# Fitting a helical minibinder to a PadR family regulator

How does a small protein cover a surface that mixes aromatic rings with long, positively charged side chains? The rings offer nonpolar packing, but burying a charge beside them is costly unless it finds a partner. That is the problem posed by this site on a PadR family transcriptional regulator from Acidobacteriaceae.

The target sequence: MANSHRFDDDLLEKLPLPTASFFVLFALAEEEKHGYRIMQDIRELSEGTFTMGPATLYTTIKKLTDQGLISETLTTIEDRRRTYVLTSTGKRLLGAEFQRQQAVLNLARSRKLLKIGDQK

The starting design, an 85-residue minibinder: SRLKELADIAIELMERMEEHDLEEDDLMYYLWQILEEVMDSEDEDDEDEVFPGGLTVDELYEKGKAILKELRKLIEEKEEEEEEQ

The predicted pose of the binder on its target:
């Protein structure tokens, strides 16, 4: 069992994900996308609570690529469009972050705090 | 540099297009490509930056500038129309 947990320990060292990293990975969870589409989808996925300008988005994409969490490809040679896709490591890390957030919400639920903002 | 100046203009135009809900996906994609090429390059002499048709860095700069100038006129015309209403 020790060897089977080594990879998970490496993932846990990267949590919590910075917000920018989380939403880029999230935007790529279901399909590969061009950078412009990632920028659009982040606004929708966050319901407008998080926005990212083009330069910051590109820097985040480059960092995630360097970390091996996403990969870039060309859509066609003719127009040289770049698409990005999660790697298997990126998928596992996104999943681990979802589990981390769910655990926090489960604790808040068990302490009856989910409606704390409804109190007068 | 010319490429940095082009990138700054492209960023501003992309942000203003979103602010005014201009849904010009082909143009937004083109502006994004300009940004990617400029940010991959630390030097104006980077010969690996190519658009379809084999554009040089100098050709990219001049064509991108012309396109951004035309887009800026369209956005200013829309802003003037909105102010008159």
């Amino acid at each position: 069992m020790a060897n089977s947990h080594r990879f998970d320990d490496d993932l846990l060292e990267k949590l919590p994900l910075p917000t920018a990293s989380f939403f880029v990975l999230f935007a790529l969870a279901e399909e590969e996308k061009h950078g412009y589409r990632i920028m659009q989808d982040i606004r929708e996925l966050s319901e407008g609570t998080f926005t990212m300008g083009p330069a910051t988005l590109y820097t985040t994409i480059k960092k995630l690529t360097d970390q091996g969490l996403i990969s870039e490809t060309l859509t066609t040679i003719e127009d040289r469009r770049r698409t990005y896709v999660l790697t298997s490591t990126g998928k596992r890390l996104l999943g681990a972050e979802f589990q981390r957030q769910q655990a926090v919400l489960n604790l808040a639920r068990s302490r009856k705090l989910l409606k704390i903002g409804d109190q007068k | 540099s010319r490429l940095k100046e082009l990138a700054d203009i492209a960023i501003e135009l992309m942000e203003r297009m979103e602010e005014h809900d201009l849904e010009e996906d082909d143009l937004m994609y083109y502006l994004w490509q300009i940004l990617e090429e400029v940010m991959d390059s630390e030097d104006e002499d980077d010969e690996d930056e190519v658009f379809p048709g084999g554009l040089t860095v100098d050709e990219l700069y001049e064509k991108g500038k012309a396109i951004l100038k035309e887009l800026r006129k369209l956005i200013e015309e829309k802003e003037e129309e909105e102010e008159e209403q």

Every structure and outcome here is computed, and none has been checked by experiment. Each variant is built on, and compared with, the best so far: the working design. All replacements are in the binder.

## The two contacting helices

We begin with methionine 28 to leucine, glutamate 36 to glutamine and methionine 39 to phenylalanine. The methionines rest on target Tyr36 and Tyr58 respectively, while the glutamate lies against target Arg82 and hydrogen-bonds to target Tyr84. The variant is predicted to bind more weakly. It has no reliable bound structure, so the contacts cannot show which replacement is responsible.

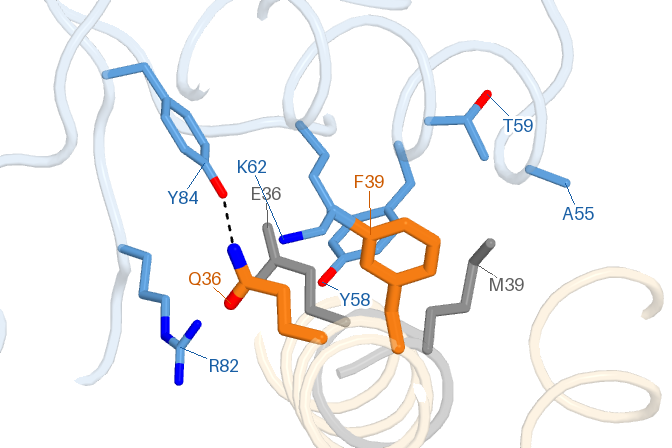
Glutamate 36 to glutamine and methionine 39 to phenylalanine near target Tyr58, Arg82 and Tyr84, with old side chains gray, new ones orange and target residues blue. The close-ups each come from a single predicted structure, whose polar contacts are dashed; a bond that most other predictions lack is treated as absent in the text.

Glutamine 33 to aspartate changes a residue that only grazes target Arg80. Predicted binding is much stronger, and this becomes the working design. Asp33 hydrogen-bonds to target His34 and forms a salt bridge with target Arg81, while binder Trp32 trades its contact with target Tyr36 for Ile61. A short, negatively charged side chain seems well matched to this basic loop.

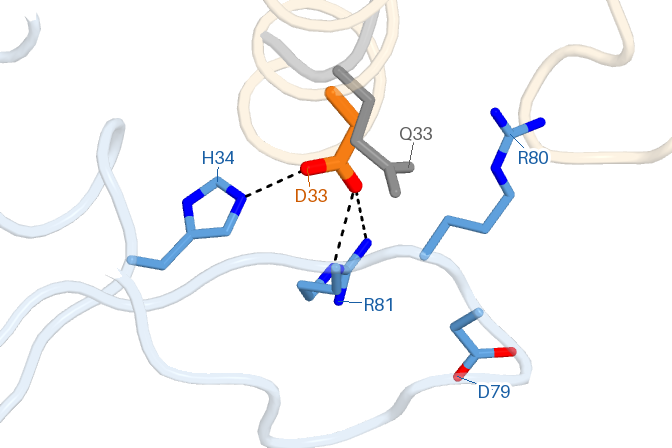
Glutamine 33 to aspartate, with target His34, Arg80 and Arg81.

The next variant combines glutamate 15 to aspartate, glutamate 18 to valine and histidine 20 to tyrosine. Glu15 touches target Pro54, Glu18 pairs with target Arg43, and His20 has no lasting contact. It underperforms in silico. Asp15 hydrogen-bonds to the backbone of target Ala55, and Val18 meets target Met39 and Pro54, but these gains may not repay the lost salt bridge.

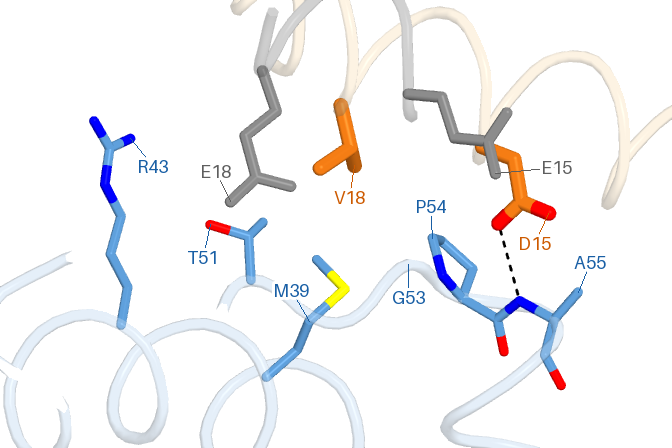
Glutamate 15 to aspartate and glutamate 18 to valine, with target Met39, Arg43, Pro54 and Ala55.

Tyrosine 29 to tryptophan comes with glutamate 37 to glutamine and methionine 39 to isoleucine. Tyr29 nestles against target His34, Tyr36 and Arg81; Glu37 pairs with target Arg80 and Arg82; Met39 covers target Tyr58. Together they are predicted to impair binding severely, and no convincing complex emerges. A larger ring, a lost charge or new branching could each contribute.

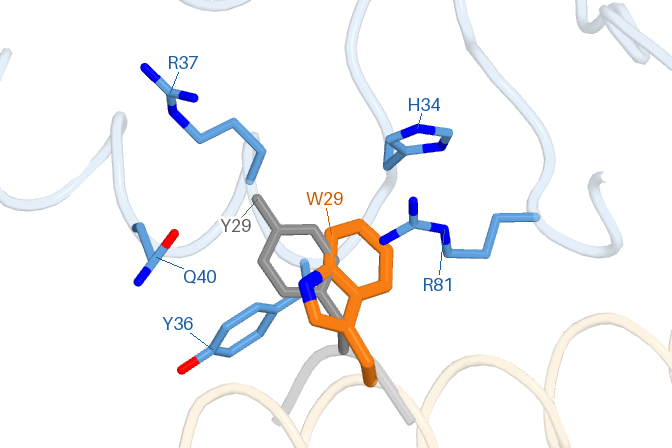
Tyrosine 29 to tryptophan, with target His34, Tyr36 and Arg81.

## The target's basic loop and Pro54

Glutamate 23 to histidine, aspartate 33 to asparagine and lysine 65 to glutamine arrive together. Glu23 brushes target Tyr36, Asp33 holds target His34 and Arg81, and Lys65 has no steady partner. Predicted binding is weaker. Asn33 keeps the His34 hydrogen bond and adds one to the backbone of target Arg80, but cannot form the salt bridge. That suggests the charge matters, although the other replacements may share the cost.

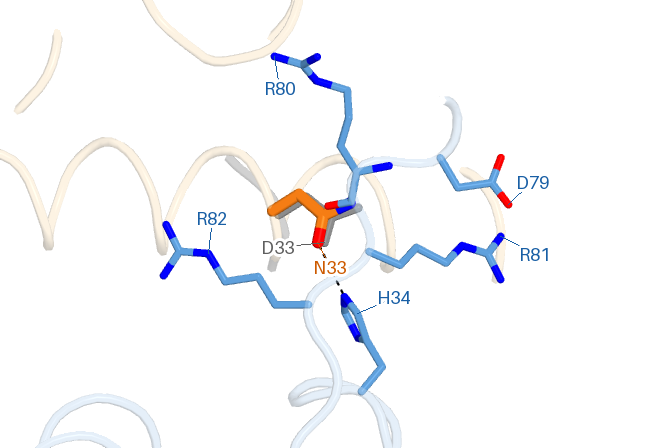
Aspartate 33 to asparagine, with target His34, Arg80 and Arg81.

Leucine 35 to asparagine, on its own, alters a side chain that leans on target Pro54. This is predicted to impair binding greatly, leaving the binder's placement uncertain. A polar amide is probably a poor substitute for leucine's hydrocarbon surface, and asparagine is also less comfortable in a helix.

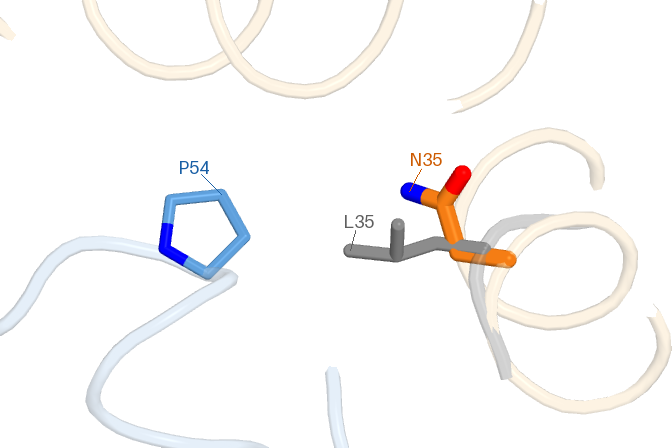
Leucine 35 to asparagine, with target Pro54.

Now come isoleucine 11 to phenylalanine, leucine 35 to histidine and glutamate 36 to aspartate. Ile11 skims target Pro54 and Ala55, Leu35 contacts Pro54, and Glu36 reaches target Arg82 and Tyr84. The variant is predicted to bind far more weakly. Phe11 packs against target Pro54, Ala55 and Tyr58, and His35 shifts to Tyr58. Asp36 forms a salt bridge with Arg82 but misses Tyr84. That missing bond and the polar ring at 35 plausibly outweigh the added packing.

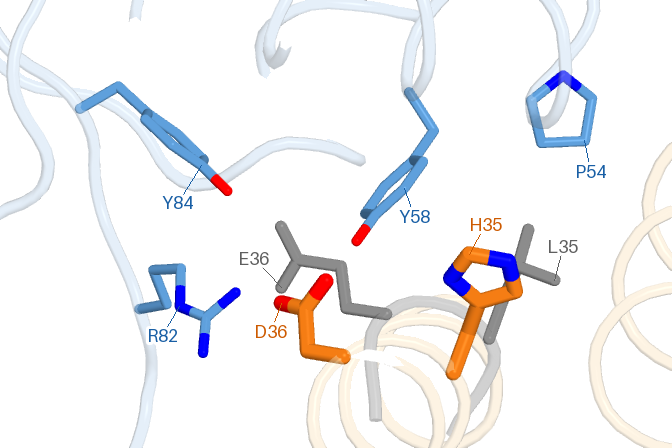
Glutamate 36 to aspartate and leucine 35 to histidine, with target Pro54, Tyr58, Arg82 and Tyr84.

Aspartate 33 to asparagine, glutamate 37 to glutamine and methionine 39 to glutamine all introduce amides. The original acids pair with the target's Arg80–Arg82 stretch, and the methionine sits on target Tyr58. The combination underperforms badly in silico, with no dependable binding arrangement. Removing both charges while making a nonpolar contact polar is a likely explanation.

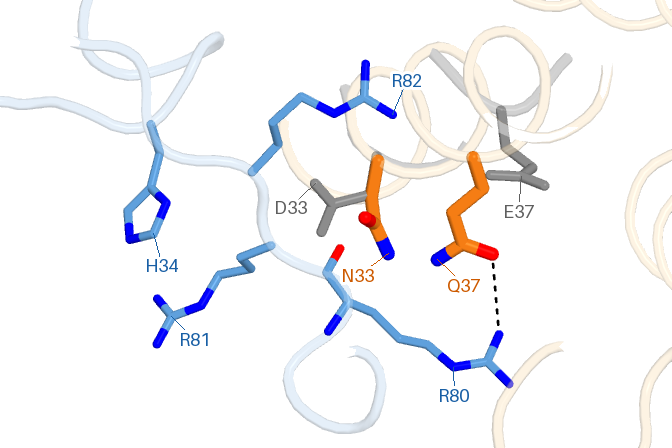
Aspartate 33 to asparagine and glutamate 37 to glutamine, with target His34, Arg80, Arg81 and Arg82.

## Beyond the contact surface

Tyrosine 30 to glutamate, aspartate 43 to glutamate and proline 52 to serine involve residues with no consistent target contact. The set is predicted to improve binding, and all three join the working design. Glu30 just reaches target Arg81, while Glu43 and Ser52 stay clear. Binder Met14 and Trp32 gain packing on target Tyr36, but other contacts fade, including the salt bridge from binder Glu37 to target Arg82. Extra negative charge may help, though the contacts offer no clear explanation.

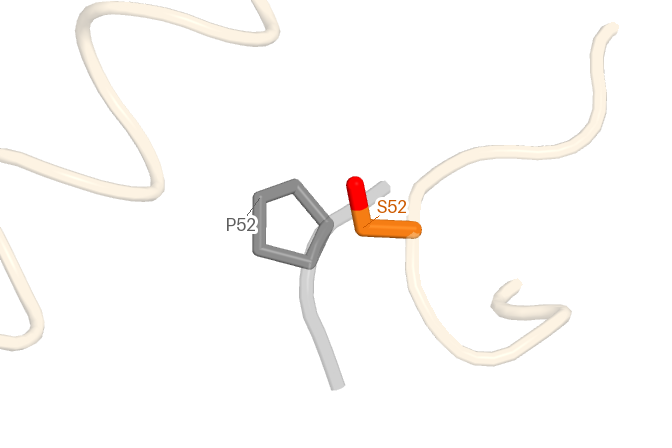
Proline 52 to serine, with the old binder laid onto the new pose and no target residue close enough to draw.

Arginine 16 to leucine, glutamate 23 to tyrosine and arginine 72 to lysine likewise concern residues without steady target partners. Predicted binding is much weaker. The new side chains find no partners either, while binder Met14 leaves target Tyr36 and binder Asp40 loses a backbone hydrogen bond with target Tyr58. The effect is presumably indirect.

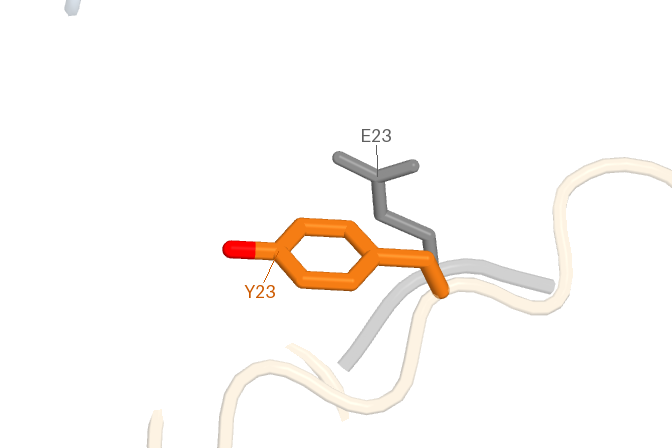
Glutamate 23 to tyrosine, with no target residue close enough to draw.

## The helix ends and the binder's loops

Aspartate 40 to glutamate is joined by glycine 53 to asparagine and glutamate 77 to lysine. Of these, only Asp40 engages the target, hydrogen-bonding to Tyr58 and pairing with Lys62 and Arg82. The variant is predicted to bind more weakly. Asn53 gains a backbone hydrogen bond with target Arg80, but Glu40 keeps only the Arg82 bridge. Its extra methylene may carry the carboxylate out of position.

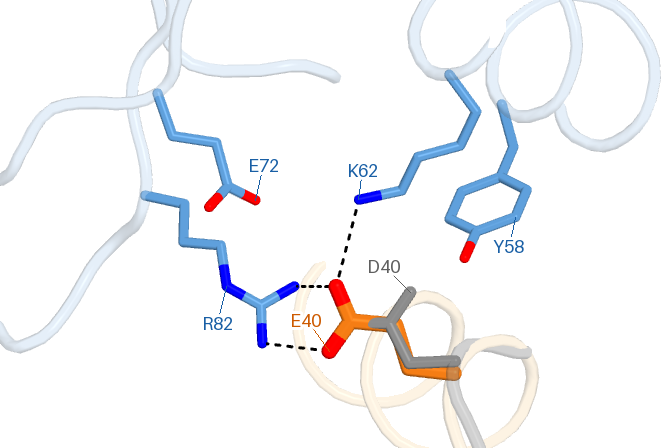
Aspartate 40 to glutamate, with target Tyr58, Lys62 and Arg82.

Another variant keeps aspartate 40 to glutamate and glycine 53 to asparagine, adding glutamate 42 to aspartate. Again, Asp40 alone has steady target contacts. This underperforms in silico. Glu40 once more lets go of target Tyr58 and Lys62, which new contacts, including one from binder Ser52 to target Arg82, apparently fail to offset.

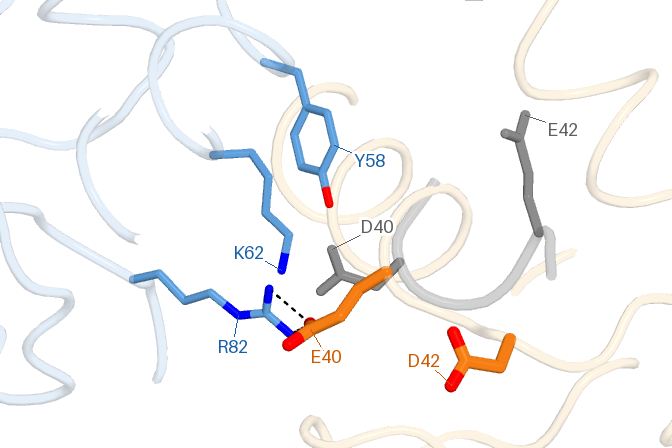
Aspartate 40 to glutamate and glutamate 42 to aspartate, with target Tyr58, Lys62 and Arg82.

Glutamate 15 to aspartate accompanies glycine 53 to asparagine and alanine 66 to lysine. Glu15 rests on target Pro54, and the others have no stable contact. The replacements are predicted to impair binding. Asp15 scarcely reaches Pro54 and Asn53 only grazes target Arg80, so reduced packing may play a part.

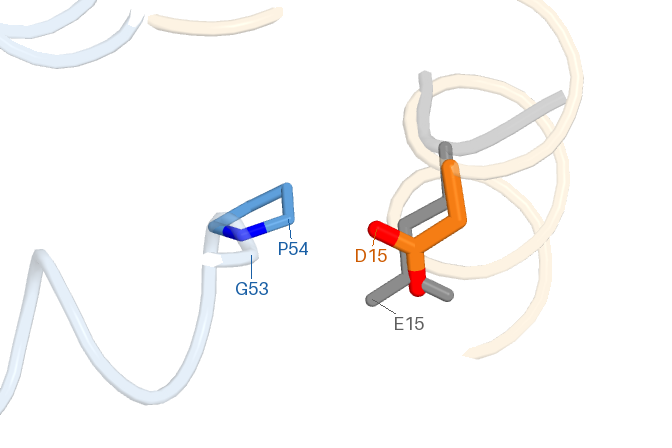
Glutamate 15 to aspartate, with target Gly53 and Pro54.

With glutamate 24 to asparagine, glycine 53 to asparagine and aspartate 58 to glutamine, none of the original residues holds the target. Predicted binding is weaker. Asn53 brushes target Arg80 and binder Glu37 regains target Arg82, which does not explain the decline. Every variant carrying Asn53 has underperformed in silico, so the binder's loop may need glycine's flexibility, but that replacement is never tested alone.

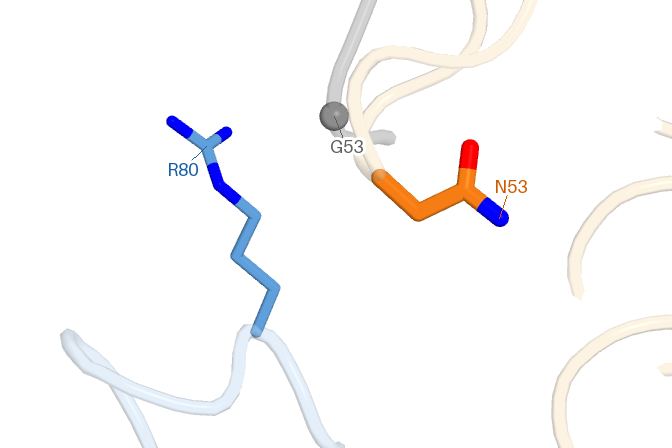
Glycine 53 to asparagine, with target Arg80.

## The face against target Tyr58

Consider aspartate 25 to proline, glutamate 36 to tyrosine and methionine 39 to leucine. Asp25 hydrogen-bonds to target Gln40; Glu36 contacts target Tyr58, Arg82 and Tyr84; Met39 lies on Tyr58. The variant is predicted to bind more weakly. Leu39 preserves its contact, but Pro25 loses the hydrogen bond. The binder's new Tyr36 hydrogen-bonds to the Tyr58 backbone and packs against target Tyr58 and Ile61, abandoning Arg82 and Tyr84. Binder Trp32 loses Tyr58 and Asp33 loses its salt bridge, suggesting that the new ring disturbs its neighbors.

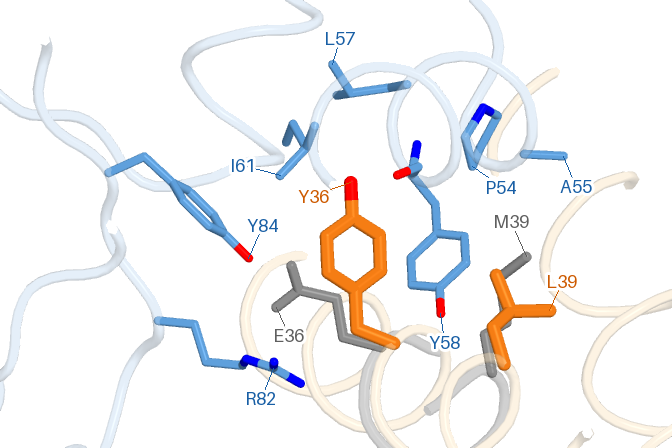
Glutamate 36 to tyrosine and methionine 39 to leucine, with target Tyr58, Ile61, Arg82 and Tyr84.

Methionine 14 to phenylalanine, glutamate 36 to aspartate and methionine 39 to glutamate are made together. Met14 touches target Tyr36 and Pro54, while Glu36 and Met39 both meet target Tyr58. Predicted binding is far weaker, and no trustworthy complex forms. A charge against the Tyr58 ring and a shorter reach toward target Tyr84 are both plausible causes.

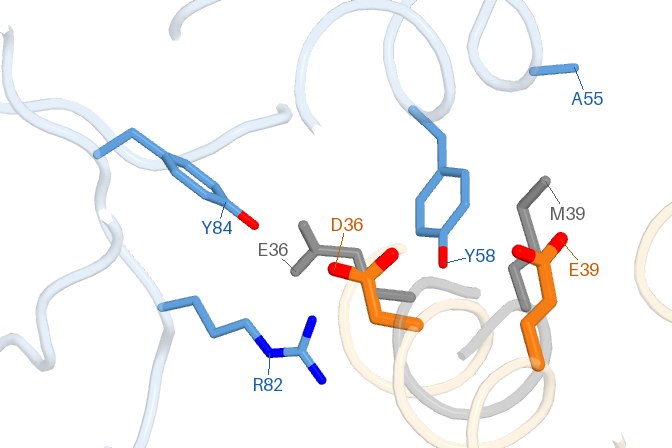
Glutamate 36 to aspartate and methionine 39 to glutamate, laid onto the earlier design's pose with target Tyr58, Arg82 and Tyr84.

Leucine 35 to serine changes a residue that now only lightly touches target Pro54. This single replacement is predicted to impair binding sharply. Ser35 makes no steady contact, binder Met14 loses target Tyr36, and binder Trp32 no longer packs on target Tyr58. Given the asparagine and histidine variants, leucine's nonpolar bulk probably supports the surrounding interface.

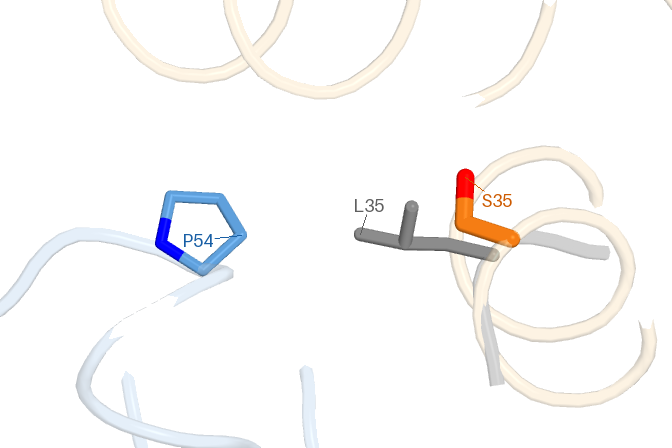
Leucine 35 to serine, with target Pro54.

## What this target wants

The best design carries glutamine 33 to aspartate, tyrosine 30 to glutamate, aspartate 43 to glutamate and proline 52 to serine. It is predicted to bind much more tightly than the start, with a confidently modelled interface.

Its sequence: SRLKELADIAIELMERMEEHDLEEDDLMYELWDILEEVMDSEEEDDEDEVFSGGLTVDELYEKGKAILKELRKLIEEKEEEEEEQ

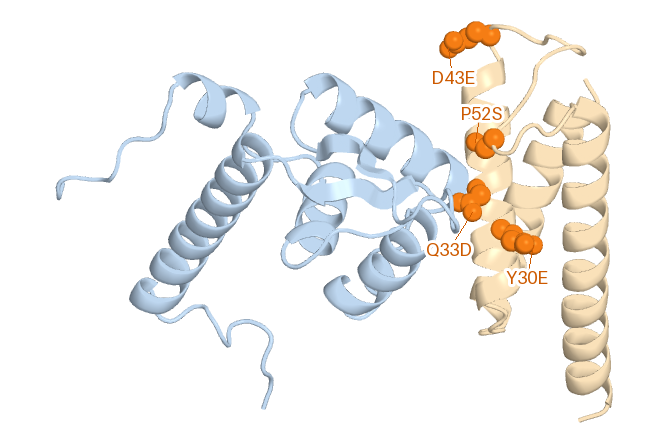
The final complex, with the target pale blue, the binder pale orange and side chains that differ from the start as orange spheres.

The predictions favor a nonpolar center. Binder Trp32, never replaced here, spans the target from His34 and Tyr36 to Pro54, Leu57 and Tyr58. Around it, binder Ile11, Met14, Met28, Tyr29 and Met39 supply packing, and Leu35 appears to need its hydrocarbon bulk despite little direct contact.

At the rim, they favor acids of the right length. Binder Asp33 meets target His34 and Arg81, Glu36 reaches target Tyr84, and Asp40 links target Tyr58, Lys62 and Arg82. Binder Glu18 and Asp21 pair with target Arg43, and Asp25 hydrogen-bonds to target Gln40.

The clearest thing to avoid is a polar residue at binder position 35. With less certainty, since the replacements came in groups, the predictions also discourage neutralizing or resizing the interface acids and replacing binder Met39 or Gly53.